# A nanobody at the surface of a FeoA-like protein

The starting design is a nanobody of 122 residues that rests mainly through its CDR3 loop on the target, a ferrous iron transporter FeoA-like domain-containing protein from Listeriaceae.

Target sequence: MQLNETAIGDKVRISELKLENAMLKRRLLALGCDEGCEICVKQKGLFGGPCTFETKGQYISIRQCDACAIMVERR

Starting design: QVQLQESGGGLVQPGGSLRLSCAASGFTSSDYSSSWVRQAPGEGREWVSRINAGDGSIYYADSVKGRFTIARDNVKNTLYLLMDSLKSDDTAVYYCARGRYFTDTGLIVFYWGQGTQVTVSS

In silico complex, binder last:
Amino acid sequence: MQLNETAIGDKVRISELKLENAMLKRRLLALGCDEGCEICVKQKGLFGGPCTFETKGQYISIRQCDACAIMVERR
Amino acid sequence: QVQLQESGGGLVQPGGSLRLSCAASGFTSSDYSSSWVRQAPGEGREWVSRINAGDGSIYYADSVKGRFTIARDNVKNTLYLLMDSLKSDDTAVYYCARGRYFTDTGLIVFYWGQGTQVTVSS
């Protein structure tokens, strides 16, 4: 399922990064947000982004259109 | 890896003062904004104050303006919030937050600690 389809509190794993924006993809990979990364969905709308998730103490906010390109699966 | 530890909270009477501290490790402070955010019982999070990473400009929420002062010591990598004239409405868990904003992609990366409790009660 897409990351933007998750609910607050969902614990998921990234299964695929379908991002076409190479800079965004590089920045996410540098943060450790690669395939197999475990994340927890935290908030929507906080700090200017429609989707906020947490991994390893990092809170990451991205636009909804980019969240559509991140495939996740339940953990 | 960024780690943030708040301290200095406690129980204080109305009109009292507290100084909160936030020790940071694992990054350079010049690359990140430095913020205090609070969450009152049963409420959402509220931005209290921020020092912007670029020009160092300072923001205060209207509810605390003139009473609270944010300060940063880059040598000690420590963020402070000086709170004066405390009111019961200031009762909350206070979080130190550091963030980096990538405006061209809309990506925001931030960290905060576990918070420190401030209780203003008579």

All structures and effects on binding described here are computed, not measured. Residues are numbered sequentially along each chain, not by an antibody scheme.

The binder's Ile108 and Phe110 lie along a target strand, making backbone hydrogen bonds with its Ser61 and Tyr59, respectively. Nearby, binder Val109 touches target Leu31 and Ile60, binder Tyr111 hydrogen-bonds to target Gln58, and framework Trp112 leans on target Tyr59. Earlier in the loop, Phe102, Asp104, Thr105 and Leu107 face a target helix bearing Met23, Leu24 and Arg27. Each step mutates the best design so far, called the template, and is judged against it.

## CDR3 and the patch around target Phe47

Is mutating the binder's Tyr101 to Glu harmful or helpful? Very harmful, according to the prediction. Tyr101 has no steady contact with the target, yet with glutamate there the nanobody cannot be placed reliably. The contacts do not explain this, though the ring may help shape the loop. The starting design remains the template.

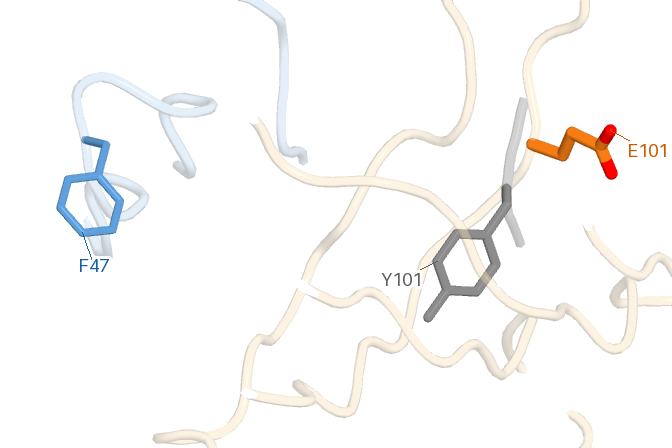
Binder Tyr101 to Glu near target Phe47, with the old side chain in gray, the new one in orange and the target in blue. Dashes in these pictures mark polar contacts in a single prediction; the text follows the consensus of the predictions, so the two can differ.

Would a variant with Gly99 to Asp and Ile108 to Thr be a stronger or a weaker candidate for binding? Stronger, the modelling suggests, and it becomes the template. Asp99 rests against target Phe47, where glycine had no lasting contact. Thr108 keeps the backbone hydrogen bond to target Ser61 but gives up the isoleucine's packing there.

Elsewhere, binder Val37 and Trp47 reach target Leu46 and binder Ala97 reaches Phe47, while Thr105 loses its backbone hydrogen bond to target Arg63. Broader burial of nonpolar surface may explain the gain, but neither mutation can be credited alone.

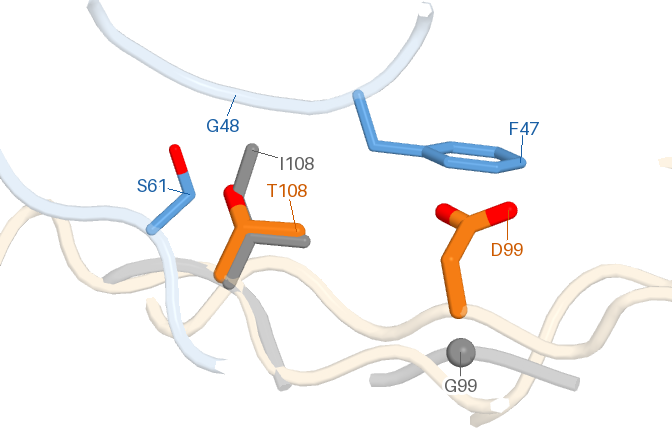
Binder Gly99 to Asp and Ile108 to Thr, with target Phe47, Gly48 and Ser61.

## The target strand and its neighbouring leucines

Does Phe110 to His make the nanobody bind better? No, predicted binding is far worse, and Phe110 stays. In the template its ring lies against target Phe47, Thr52 and Tyr59, while its backbone pairs with Tyr59. The histidine variant finds no convincing position on the target. Histidine offers the same backbone groups, so the likely trouble is a smaller, more polar ring that covers this surface poorly.

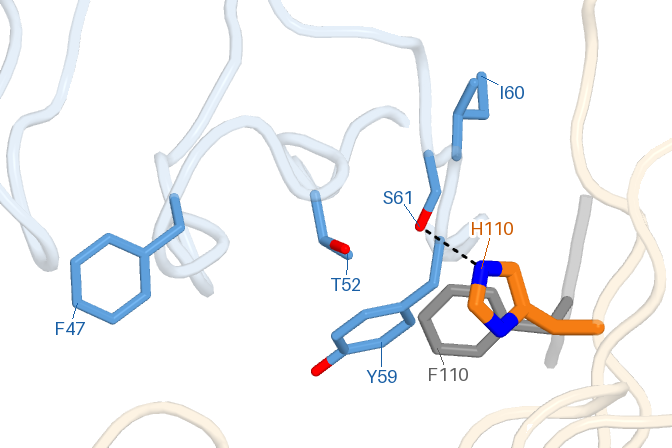
Binder Phe110 to His, with target Phe47, Thr52 and Tyr59 to Ser61.

What does Leu107 to Val do to binding? It is predicted to impair it, so leucine is kept. In this template, Leu107 reaches Leu24, Arg27, Leu28 and Leu31 on the target helix and Ile60 and Ile62 on the strand. Valine retains only Arg27 and Ile62, and the framework's contacts with target Leu46 and Phe47 also disappear. Both side chains are hydrophobic, so reach and shape probably matter: valine is shorter and branches closer to the backbone.

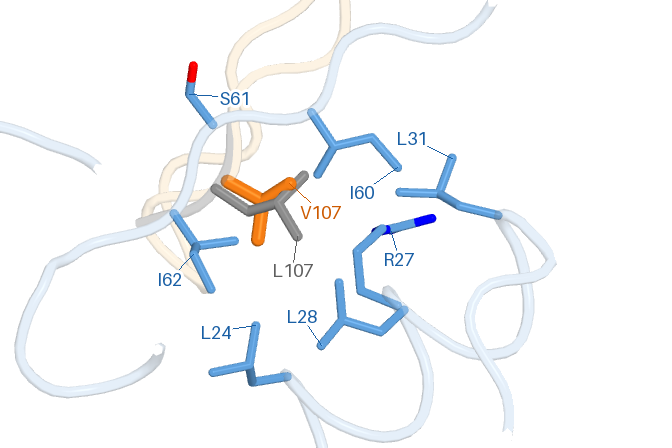
Binder Leu107 to Val among target Leu24, Arg27, Leu28, Leu31, Ile60 and Ile62.

Is it true that Ala97 to Tyr, Asp99 to Val and Val109 to Ile together leave binding unaffected? No, computed binding rises, and all three pass into the template. Positions 97 and 99 both stop touching target Phe47, and the framework lets go of that patch too. Ile109 keeps the valine's contact with target Leu31 but loses the one with Gln58.

Meanwhile, binder Thr105 gains a hydrogen bond to target Arg27 and recovers its backbone bond to Arg63. The loop may be seated better, although this step cannot tell which mutation is responsible. It does suggest that contact with the Phe47 patch is dispensable.

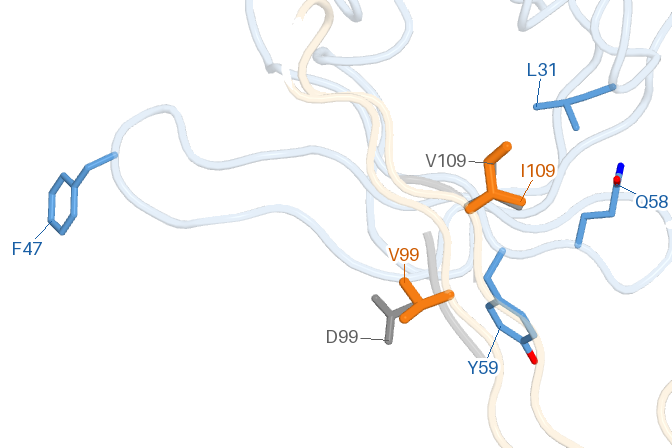
Binder Asp99 to Val and Val109 to Ile, with target Leu31, Phe47, Gln58 and Tyr59.

If Phe110 to Tyr is introduced, what happens to binding? In the prediction it stays about where it was, and the template keeps Phe110. Tyrosine makes the same contacts with target Thr52 and Tyr59, including the backbone hydrogen bond. Set beside the histidine result, this suggests that the site suits a six-membered aromatic ring, with room for a hydroxyl but no reward for it.

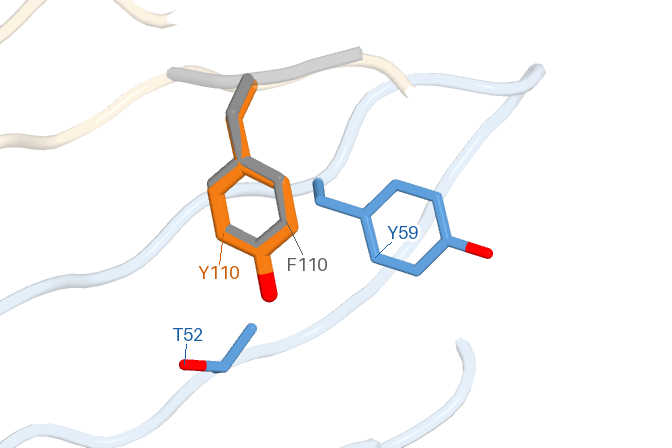
Binder Phe110 to Tyr beside target Thr52 and Tyr59.

Is changing Ile109 back to Val harmful or helpful? Helpful, by the calculation, and this variant is the new template. Either residue touches target Leu31, and binder Thr105 actually loses its backbone bond to target Arg63, so the contacts offer no clear reason. The smaller side chain may simply fit more easily. The reversal does imply that the earlier triple mutation owes its gain to position 97, position 99 or both.

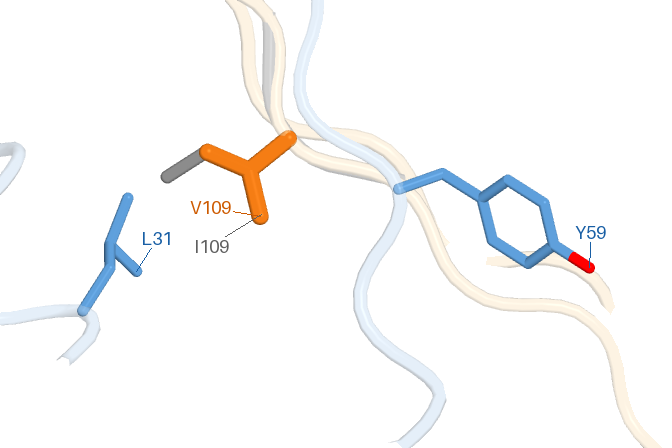
Binder Ile109 to Val beside target Leu31 and Tyr59.

Would the Leu107 to Gln variant be a stronger or a weaker candidate? Much weaker, as modelled, and it is set aside. Leu107 here nestles against target Leu24 and Arg27, whereas the glutamine variant has no dependable binding arrangement. Glutamine has the length that valine lacks, but its amide is probably costly to bury among nonpolar residues. Position 107 appears to need both reach and hydrophobicity.

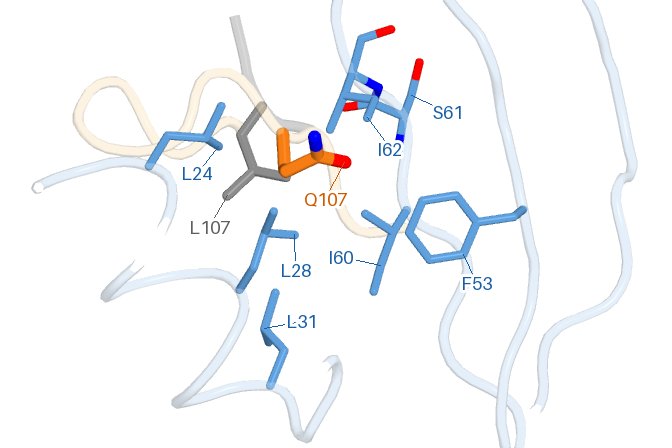
Binder Leu107 to Gln, overlaid on the template's pose, with target residues including Leu24, Leu28, Leu31, Ile60 and Ile62.

Do Thr108 to Ile, Phe110 to Ile and Tyr111 to Leu together improve binding? No, the variant is expected to bind worse, and the template stands. The backbone bonds to target Ser61 and Tyr59 survive, Ile108 adds packing against Ser61, and Thr105 regains its bond to target Arg63. However, Ile110 misses target Thr52, and Leu111 touches target Gln58 without the tyrosine's hydrogen bond. Any of the mutations could contribute, but intact strand pairing is evidently not enough.

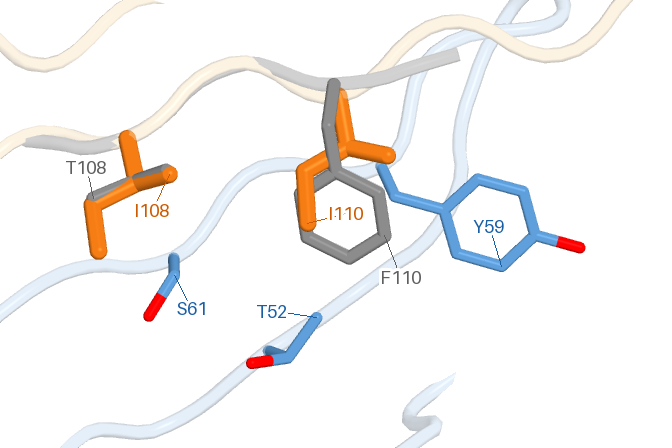
Binder Thr108 to Ile and Phe110 to Ile, with target Thr52, Tyr59 and Ser61.

## The helix face at target Arg27

What do Phe102 to Thr, Thr103 to Glu and Thr105 to Asp do to binding? They severely impair it in the model, and none is kept. Thr102 still touches target Arg27, while Glu103 loses the threonine's faint contact with target Arg63. Asp105 forms a salt bridge with Arg27 and a backbone bond to Arg63, but the packing against target Met23 and Leu24 is gone, as is binder Asp104's salt bridge.

Adding acids near arginines can look attractive. Here it seems merely to trade one salt bridge for another while sacrificing nonpolar contact, though the mutations' separate effects are unknown.

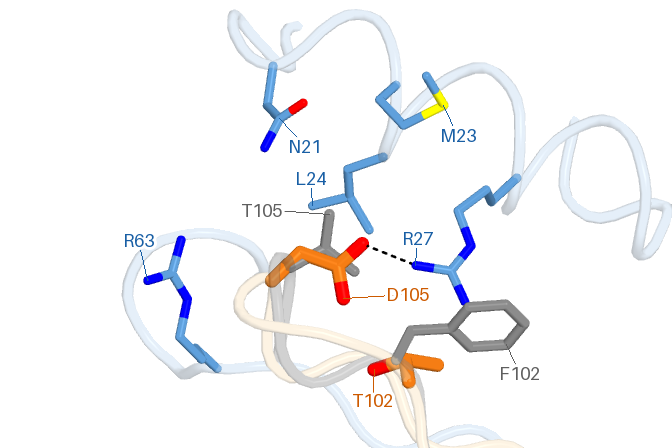
Binder Phe102 to Thr and Thr105 to Asp, with target Asn21, Met23, Leu24, Arg27 and Arg63.

Is it true that Phe102 to Trp with Asp104 to Leu makes no difference? No, predicted binding drops, so the template is unchanged. Tryptophan lies against target Arg27 as phenylalanine does. Leu104 makes a backbone hydrogen bond to target Arg63 but cannot replace the aspartate's salt bridge to Arg27, and binder Thr105 loses its bond to Arg27 as well. Depriving that arginine of polar partners is a plausible cause, although the bulkier ring may share the blame.

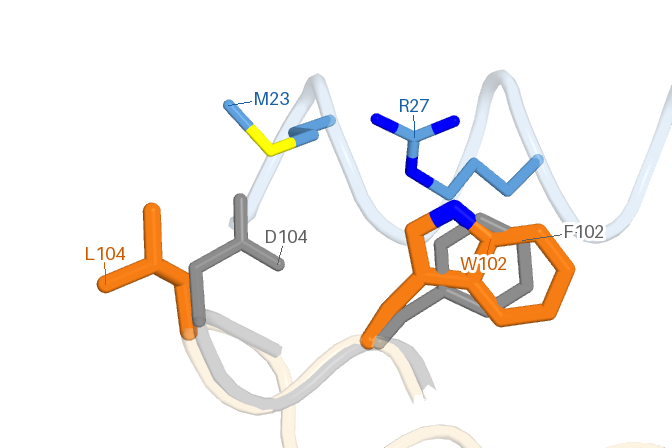
Binder Phe102 to Trp and Asp104 to Leu beside target Met23 and Arg27.

## Along the strand, from target Gln58 to Arg63

What happens to binding if Tyr111 to Leu is made alone? Computed binding holds roughly steady, and Tyr111 stays in the template. Leucine loses the hydrogen bond to target Gln58 and only grazes that residue and Gly57. Binder Val2 gains a backbone bond with target Lys56, which may compensate. The decline seen earlier with Ile108, Ile110 and Leu111 therefore more likely involves one or both isoleucines.

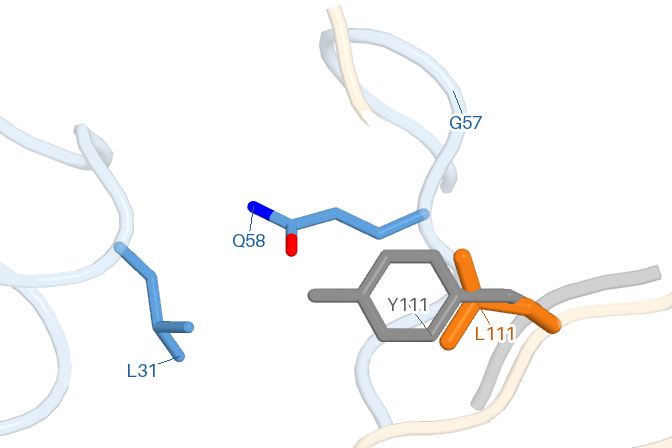
Binder Tyr111 to Leu, with target Leu31, Gly57 and Gln58.

Is Gly106 to Asp harmful or helpful? Neither, as far as the prediction can tell, and it is not carried forward. Glycine brushes target Ser61, Ile62 and Arg63, while aspartate rests against Arg63 without forming a salt bridge. Next door, binder Leu107 exchanges target Arg27 for Leu28, Ile60 and Ile62. Neither new contacts nor neighbouring opposite charges guarantee a gain.

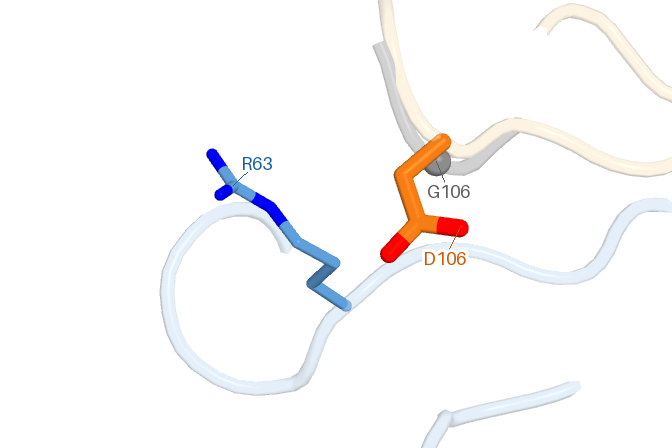
Binder Gly106 to Asp beside target Arg63.

Would Phe102 to Asn with Phe110 to Ile give a stronger or a weaker candidate? A far weaker one, the calculation indicates, and both phenylalanines remain. Their rings cover target Arg27 on the helix and Thr52 and Tyr59 on the strands, and without them the nanobody's placement becomes uncertain. An earlier variant containing Ile110 still docks, so Asn102, or the loss of both rings at once, may be what tips the balance.

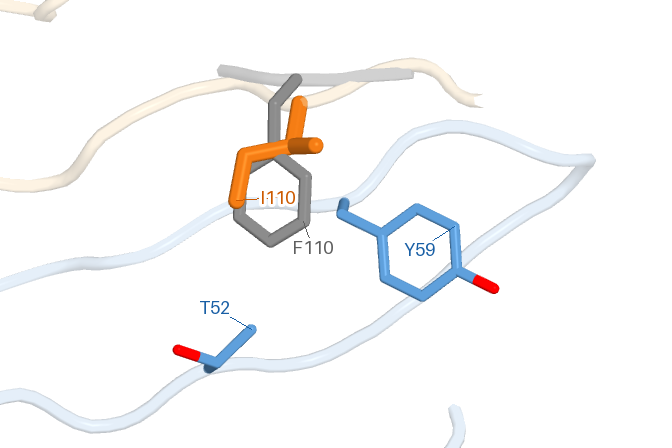
Binder Phe110 to Ile, overlaid on the template's pose, with target Thr52 and Tyr59.

Does combining Thr105 to Pro, Gly106 to Asp and Phe110 to Val make binding better? No, it is predicted to be much worse, and the template stays. No trustworthy complex emerges to compare with the template, where Thr105 meets the target helix, Gly106 skims the strand's end and Phe110 covers target Thr52 and Tyr59.

Since Asp106 is tolerated alone, suspicion falls on the other mutations or on the combination. Proline removes a hydroxyl and constrains the backbone, while valine is a small substitute for an aromatic ring.

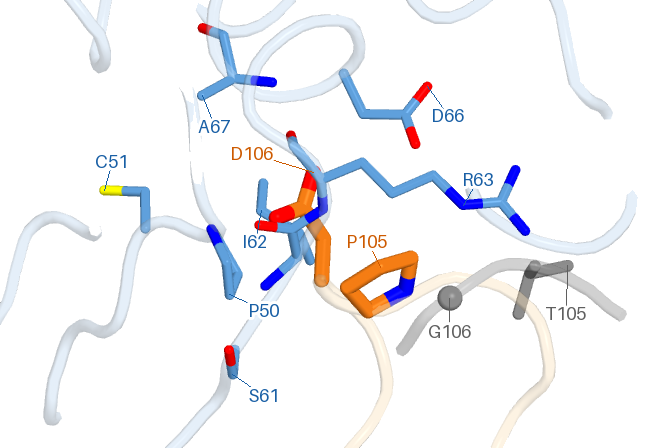
Binder Thr105 to Pro and Gly106 to Asp, overlaid on the template's pose, with target residues including Ser61, Ile62, Arg63 and Asp66.

## The base of CDR3

What does returning Tyr97 to Ala do to binding? It sharply reduces predicted binding, so tyrosine is retained. Neither residue has a steady target contact in this comparison, leaving the result unexplained by the interface. Tyrosine may brace the base of the loop. This single mutation shows that Tyr97 matters in the present template and supports a role for it in the earlier triple mutation.

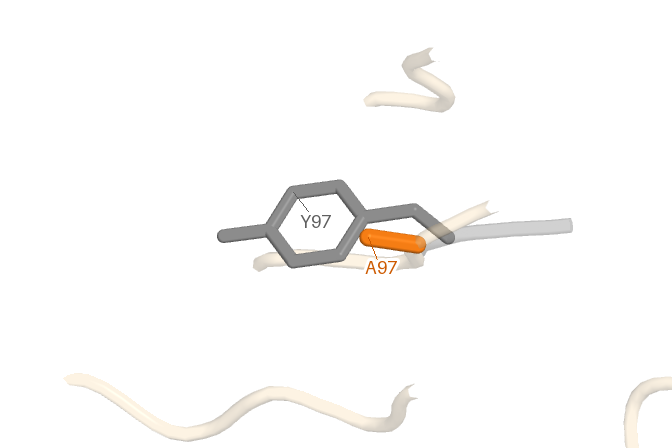
Binder Tyr97 to Ala, with no target residue near enough to be drawn.

## The whole interface

The best design is the template established by Ile109 to Val. It differs from the start by Ala97 to Tyr, Gly99 to Val and Ile108 to Thr. It is predicted to bind far better than the starting design, with moderate confidence in the modelled interface.

Final design: QVQLQESGGGLVQPGGSLRLSCAASGFTSSDYSSSWVRQAPGEGREWVSRINAGDGSIYYADSVKGRFTIARDNVKNTLYLLMDSLKSDDTAVYYCYRVRYFTDTGLTVFYWGQGTQVTVSS

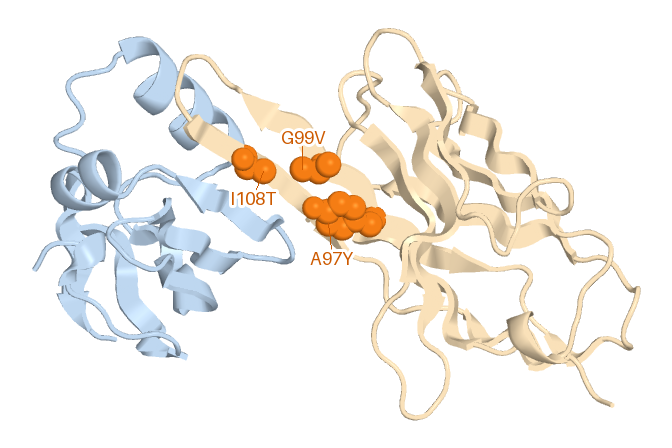
The final complex, with the target in pale blue, the binder in pale orange and the side chains that differ from the start as orange spheres.

The predictions favor a CDR3 that pairs its backbone at positions 108 and 110 with target Ser61 and Tyr59 while covering the adjacent helix. They prefer leucine at 107, valine over isoleucine at 109, and phenylalanine or tyrosine at 110, with Tyr97 contributing apparently from outside the contact surface. Around target Arg27 they favor keeping the binder's aromatic Phe102, acidic Asp104 and hydrogen-bonding Thr105, though that evidence comes from combined mutations. Val99 and Thr108 are likewise never tested alone, while Asp106 and Leu111 are each tolerated.

The changes they disfavor are a shorter or polar side chain at 107, histidine and probably aliphatic residues at 110, glutamate at 101, alanine at 97, and extra acids that come at the expense of packing against the target helix.